The starting design was a helical minibinder of 94 residues, directed against a 2'-5' RNA ligase from Cyanophyceae.

Target sequence: MNQRFFIALLPPDSMQDEVRQIQYDFRDRYSTQATLKAPPHITLIPPFELSSDRLEQLQIELEKFAKTRSPFTINLSGFAAFPPRVIYLNVVSNPILPNLYVDIAATLANNLDIHDPYASRPFVPHMTVAFRDLTPENFEQAWAEFRDRQIKFEFEVINLTLLAHDQQKWNVLSNFSLK

Starting binder sequence: MIRELLEFLGFKGSFDDFVRFIDEAAEKMSPENAERLKRRIEADAEFFFEGIAEMMGPEPLTEEEVARIMLIATASQMAREGDEEARELLKALR

Predicted starting complex, target first:
Amino acid sequence: MNQRFFIALLPPDSMQDEVRQIQYDFRDRYSTQATLKAPPHITLIPPFELSSDRLEQLQIELEKFAKTRSPFTINLSGFAAFPPRVIYLNVVSNPILPNLYVDIAATLANNLDIHDPYASRPFVPHMTVAFRDLTPENFEQAWAEFRDRQIKFEFEVINLTLLAHDQQKWNVLSNFSLK
Amino acid sequence: MIRELLEFLGFKGSFDDFVRFIDEAAEKMSPENAERLKRRIEADAEFFFEGIAEMMGPEPLTEEEVARIMLIATASQMAREGDEEARELLKALR
């Protein structure tokens, strides 16, 4: 049986609650709720399918990979956009993030034959607050409101997180502690 | 369904060009296996567009880039299942 997964960095519960309130504001005011199908996160590896008999190997490889990495701090500052449908909390430039992405993508390709179809595009880490079901009309209204909005978050990344889809939403399946 | 999803994402390219890129990429596969690839792409269209929507980035995607993303994702799945033609396609796309 094939299942769907993605790999991400999640903020601590208190920050997840704060970001969720922002996502609820977008739902209530701009009719976009697609972000509610997952906890607030920064994606490292976008969704992929894997047969359930390969899941144990995936978890072993992620645990080994995480032990090679140290915890680090992420800062978010203000809102940004990928017009015409994505609004996100902006991740302050952090060279650890692109290096982490390159290394985990290589591990997945080499050891599990999982290939990132987005490898030729720039890696732009972000924490999404509106996307997919945000209409262009509502995007323009929301972006006009939020583009100059001041907001800051800071959190320490202590885990890599594997999420699995249950036919309705994405749930945390496993956390893998950094060294 | 792919045409509608491309329009939803604001894609302005030709659907016929999208289909042509898929056909050209699969040209070295046996006709039976090329058809299997195309059926899997169509069956998983919404899954691909969820990933595309999240990963759009600062520059608009072209019809060739969308086709490439779908081909790489699907060929990777098929190669993991032991499909040698899909593995050769994956090598050609990377």

The binder sat on the target mainly through helices 3 and 4 and their connecting loop. Helix 3 lay against target Arg4, Pro47, Phe48, Tyr118 and Phe131, while the loop and helix 4 met target residues between Asp113 and Arg121. All structures and outcomes below came from computational prediction, and none was confirmed experimentally. Each variant was compared with the reference, the best design up to that point.

## Variant 1

After Ala53→Gln + Glu59→Arg + Ile69→Leu + Arg94→Lys, the binder was predicted to hold the target about as tightly as the reference, which was kept. Leu69 preserved packing on target Pro117 and Tyr118, Gln53 reached target Phe131 and Arg132, and Lys94 hydrogen-bonded to target His115. Arg59 kept its backbone hydrogen bond to target Arg121 but brought like charges together, and binder Glu65 lost its salt bridge there. Gains and losses may have cancelled.

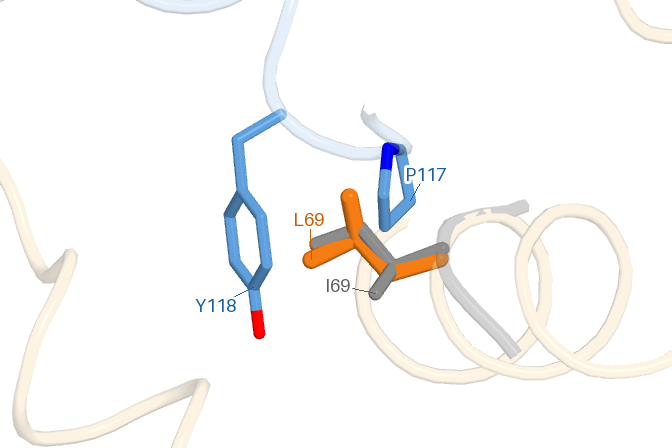
Ile69→Leu beside target Pro117 and Tyr118, with the old side chain gray, the new one orange and target residues blue. In every panel, a dashed line is a polar contact in that particular model; only those that persist from model to model count as bonds in the text.

## Variant 2

The model estimated that Phe48→Glu + Glu54→Tyr + Pro58→Met + Arg80→Met greatly diminished binding. No reliable pose emerged. Methionine could not reproduce the side-chain hydrogen bonds available to Arg80, which had engaged the backbone of target Glu49 and Asp113, but any of the substitutions could have contributed.

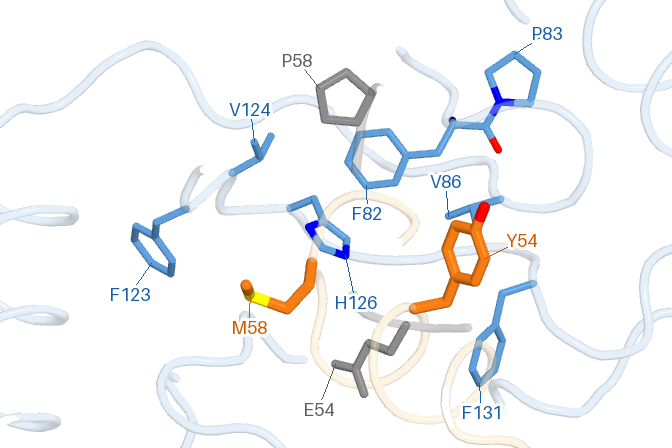
Glu54→Tyr and Pro58→Met laid onto the earlier pose, near target Phe82, Val86, His126 and Phe131.

## Variant 3

Phe47→Glu + Glu50→Gln + Gly51→Tyr + Ser76→Ala was expected to weaken the complex severely. The model could not place this binder with confidence. Plausible causes included exchanging the ring that lay on target Arg4, Pro47 and Phe48 for a charge, and crowding target Tyr118 with a bulky replacement for glycine.

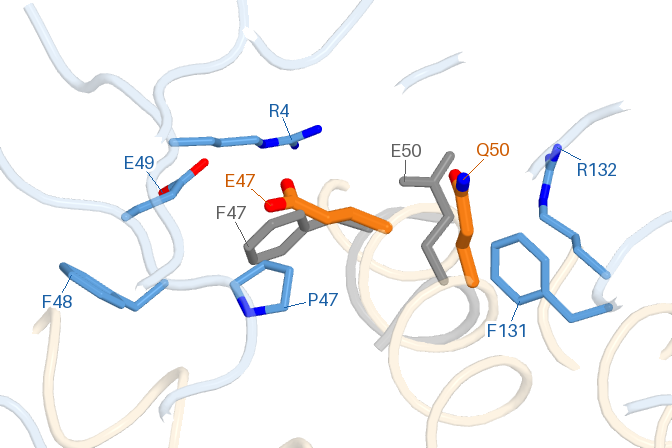
Phe47→Glu and Glu50→Gln laid onto the earlier pose, with target Arg4, Pro47, Phe48 and Arg132.

## Variant 4

The Phe47→Tyr variant was predicted to bind less strongly than the reference. Tyrosine retained the ring's packing, reached target Glu49 and hydrogen-bonded to the backbone of target Pro47. However, binder Asp44 lost its salt bridge to target Arg4 and binder Glu50 left target Arg132, suggesting that accommodating the hydroxyl had costs nearby.

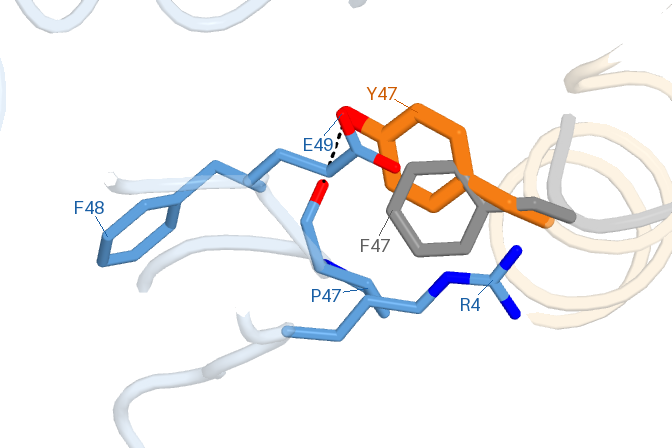
Phe47→Tyr with target Arg4, Pro47, Phe48 and Glu49.

## Variant 5

After Leu61→Tyr, the modelled binder held the target more tightly, and this variant became the reference. Both side chains packed on target Arg121 from the binder's loop, but an aromatic ring offers arginine a broader, flatter surface, which may explain the gain. Elsewhere, binder Ala53 met target Phe131, while binder Met56 lost a backbone hydrogen bond to target Arg121.

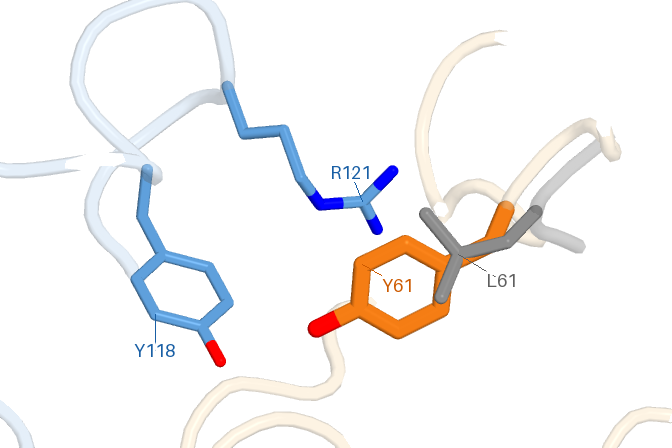
Leu61→Tyr beside target Tyr118 and Arg121.

## Variant 6

The model estimated that Phe47→Tyr, now made alongside Tyr61, diminished binding. Phenylalanine had covered target Arg4, Pro47, Phe48 and Glu49, whereas tyrosine retained only Arg4. As in variant 4, the added hydroxyl appeared to disturb the local fit.

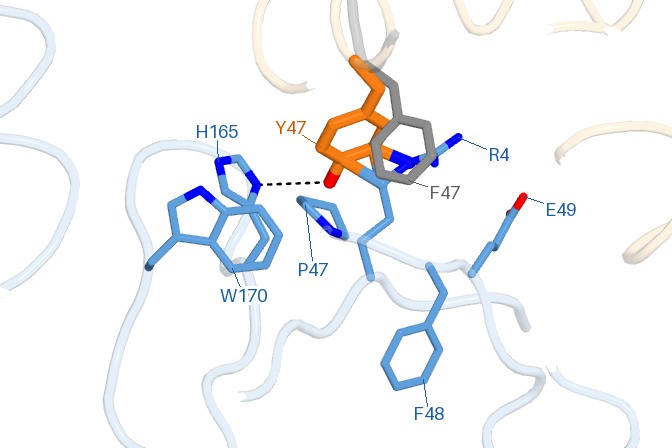
Phe47→Tyr with target Arg4, Pro47, Phe48, Glu49 and Trp170.

## Variant 7

Glu50→Arg + Met56→Arg + Glu65→Thr + Ile72→Lys was expected to weaken the complex greatly, and it yielded no dependable pose. In the reference, Glu50 hydrogen-bonded to target Trp170, Glu65 paired with target Arg121, and Ile72 rested on target Pro117. Removing acids and adding bases probably suited this arginine-rich surface poorly.

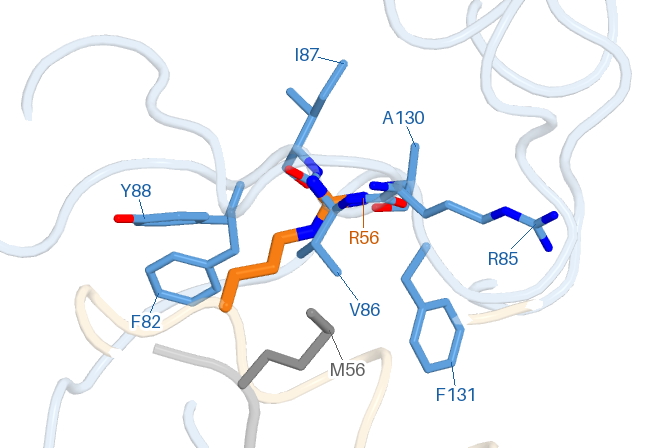
Met56→Arg laid onto the earlier pose, near target Phe82, Arg85, Val86 and Phe131.

## Variant 8

The Met55→Ile variant was predicted to bind about as strongly as the reference, which stayed in place. Isoleucine packed on target Pro46 and Tyr118 as methionine had, so either hydrophobic shape seemed acceptable. Helix 3 gained contact with target Phe131 and Arg132, while binder Gly51 lost its backbone hydrogen bond to target Tyr118.

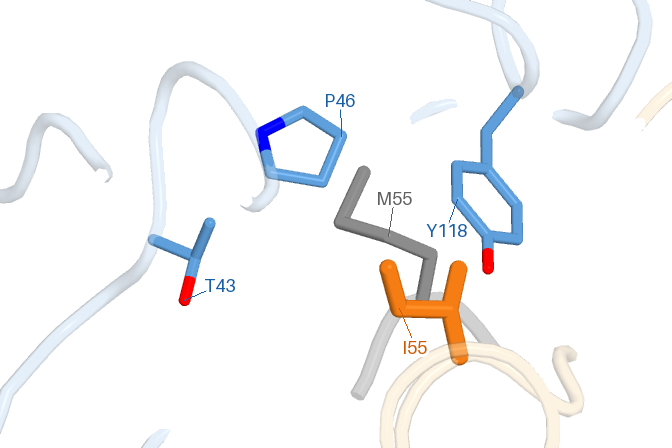
Met55→Ile with target Thr43, Pro46 and Tyr118.

## Variant 9

After Phe47→Lys + Met55→Phe + Pro60→Arg + Leu90→His, the predicted hold on the target was far looser. Lys47 formed a salt bridge with target Glu49 but gave up the ring's packing, and binder Asp44 separated from target Arg4. Phe55 kept target Tyr118 but lost Pro46, Arg60 found no stable partner, and His90 stayed on target His115. The new ion pair apparently could not offset these losses.

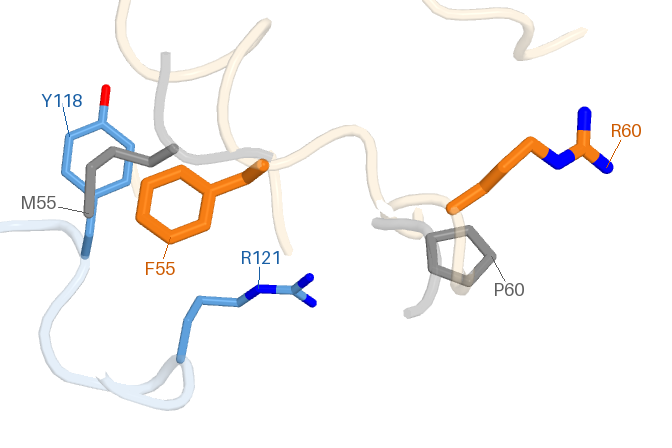
Met55→Phe and Pro60→Arg near target Tyr118 and Arg121, with the old binder laid onto the new pose.

## Variant 10

The model estimated that Phe49→Tyr + Ala53→Leu + Glu59→Gln + Arg87→Met diminished binding. Tyr49 remained on target Arg132, Leu53 extended to that residue, and Gln59 added contact with target Pro122. Neutral Met87, however, lost the salt bridge to target Asp113, a plausible cause that was not tested alone.

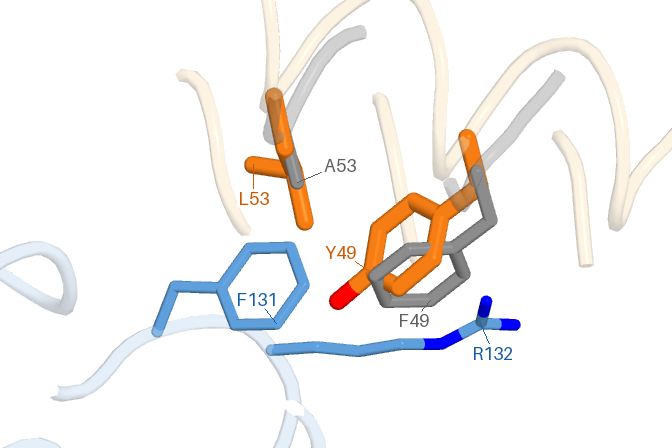
Ala53→Leu and Phe49→Tyr beside target Phe131 and Arg132.

## Variant 11

Phe47→Tyr + Ile52→Met + Gln77→Val + Arg94→Leu was expected to strengthen the complex, and all four substitutions were carried into the new reference. Tyr47 hydrogen-bonded to the backbone of target Pro47 and Phe48. Met52 preserved the contacts with target Tyr118, Val77 stayed on target Glu49, and Leu94 replaced a hydrogen bond to target His115 with packing. Binder Ser76 and Leu90 left that histidine.

Since Tyr47 alone had twice been unfavorable, its companions either outweighed it or helped it fit. No single substitution could be credited.

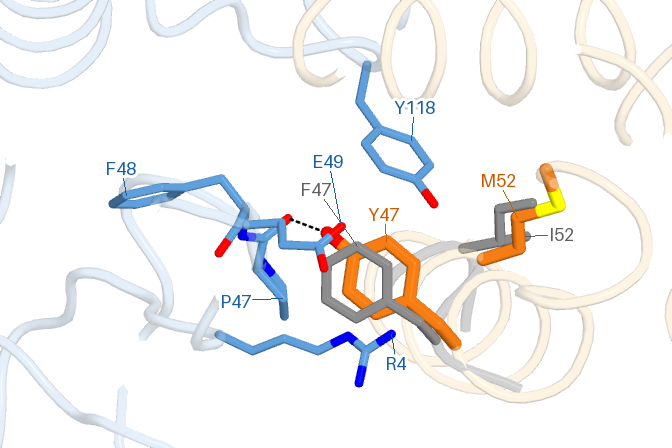
Phe47→Tyr and Ile52→Met with target Arg4, Pro47, Phe48, Glu49 and Tyr118.

## Variant 12

The Glu65→Asp variant was predicted to bind about as strongly as the reference and was not adopted. The shorter acid still formed the salt bridge from helix 4 to target Arg121, so side-chain length appeared to matter little.

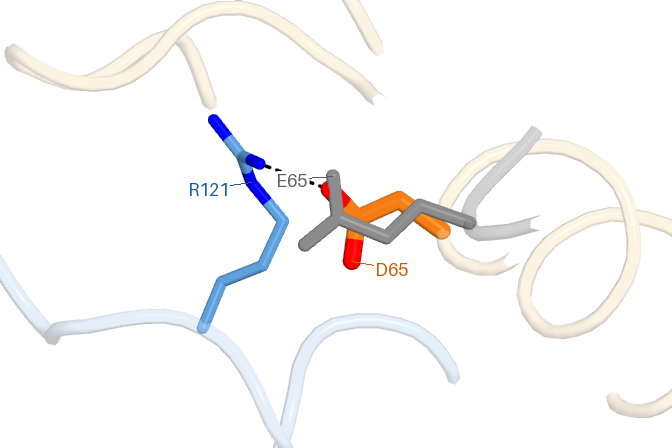
Glu65→Asp beside target Arg121.

## Variant 13

After Arg40→Tyr, the binder was predicted to hold the target far more loosely. Arg40, in helix 3, had only grazed target Asn2, and tyrosine made no persistent contact. The contacts did not explain so large an effect.

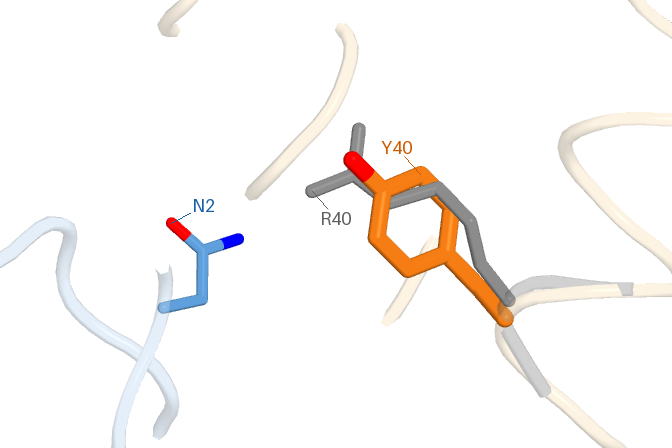
Arg40→Tyr near target Asn2, with the old binder laid onto the new pose.

## Variant 14

The model estimated that Glu46→Asp + Phe48→Leu + Arg80→Ser + Leu94→Phe diminished binding. Asp46 kept the salt bridge to target Arg132, Leu48 remained marginal at target Tyr118, and Phe94 stayed on target His115. The clearest change was at Ser80, which was too short to retain arginine's hydrogen bonds to the backbone of target Glu49 and Asp113 or its packing on target Leu50 and Arg54.

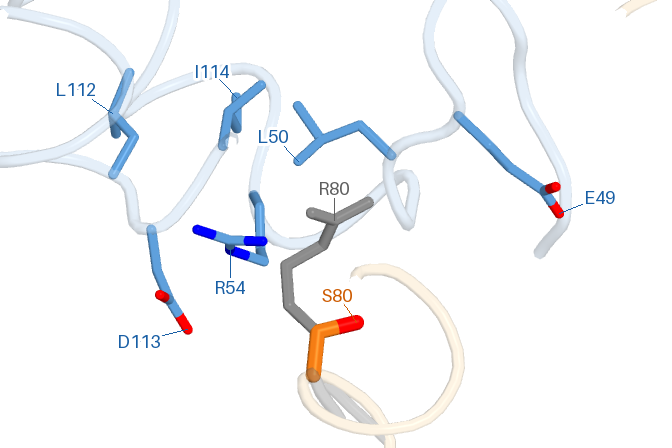
Arg80→Ser with target Glu49, Leu50, Arg54 and Asp113.

## Variant 15

Phe48→Ser + Pro58→Lys + Tyr61→Met + Arg80→Met was expected to weaken the complex sharply, and no credible pose was found. The variant removed the proline resting on target Phe82, the ring against target Tyr118 and Arg121, and the hydrogen-bonding side chain of Arg80. Every variant that replaced Arg80 also replaced binder Phe48, so their effects could not be separated.

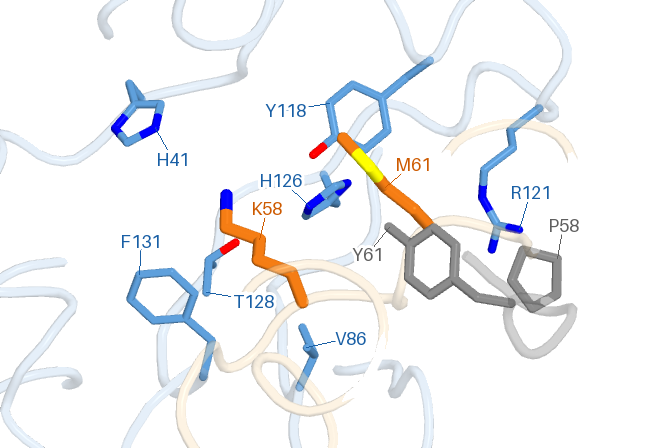
Pro58→Lys and Tyr61→Met laid onto the earlier pose, near target Val86, Tyr118, Arg121 and His126.

## Variant 16

The Phe8→Glu variant was predicted to bind about as strongly as the reference, which was retained. This helix 1 position lost its packing on target Arg85 but kept the backbone hydrogen bond to it, suggesting that the ring was dispensable.

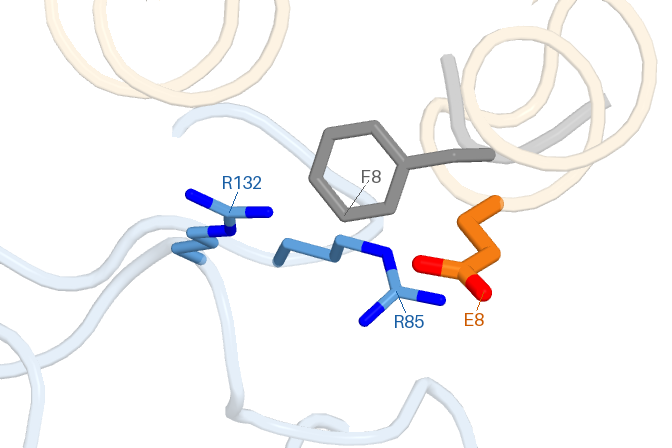
Phe8→Glu near target Arg85 and Arg132.

## Variant 17

After Glu59→Asp, the modelled binder held the target about as tightly as the reference, which again stood. The loop's hydrogen bond to target Arg121 involved the backbone and persisted, as it had with arginine and glutamine.

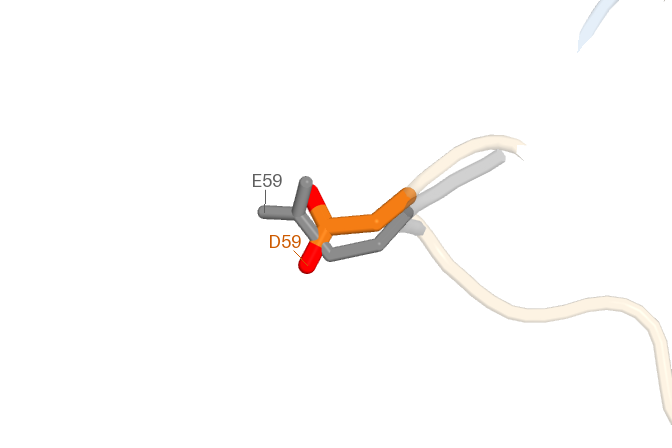
Glu59→Asp, with no target residue close enough to be drawn.

## Final design and target preferences

The best design was variant 11, which differed from the start by Phe47→Tyr + Ile52→Met + Leu61→Tyr + Gln77→Val + Arg94→Leu. It was predicted to bind far better than the starting design, with a confidently modelled interface.

Final binder sequence: MIRELLEFLGFKGSFDDFVRFIDEAAEKMSPENAERLKRRIEADAEYFFEGMAEMMGPEPYTEEEVARIMLIATASVMAREGDEEARELLKALL

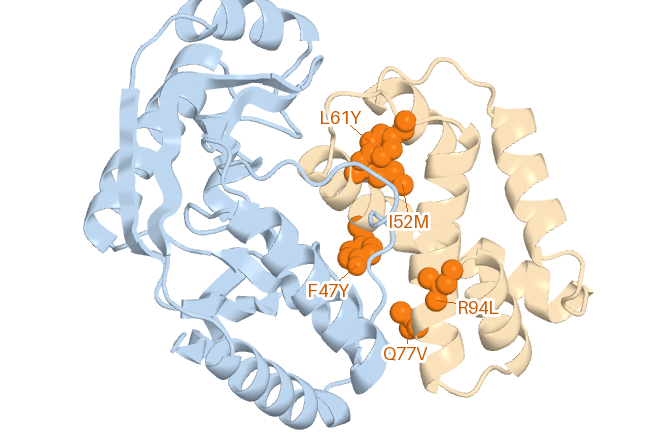
The final complex, with the target pale blue, the binder pale orange and side chains that differ from the start as orange spheres.

The predictions favored a binder that covered target Pro46, Pro117 and Tyr118 with hydrophobic side chains at positions 52, 55, 69 and 72. Tyrosine at binder position 61, against target Tyr118 and Arg121, was the only improvement traced to a single substitution. Binder position 47 appeared to need an aromatic ring against target Arg4 and Pro47, with phenylalanine preferred in isolation and tyrosine accepted only in combination.

Around this core, the favored designs placed acids at binder positions 44, 46 and 65, opposite target Arg4, Arg132 and Arg121. They also kept binder Arg80 on the backbone of target Glu49 and Asp113, and binder Arg87 paired with Asp113. Binder positions 8 and 59 were more permissive.

The predictions argued against tyrosine at binder position 40. With less certainty, because the substitutions came in groups, they also disfavored charged residues at binder position 47, added positive charge facing the target's arginines, and loss of binder Phe48, Pro58, Arg80 or Arg87.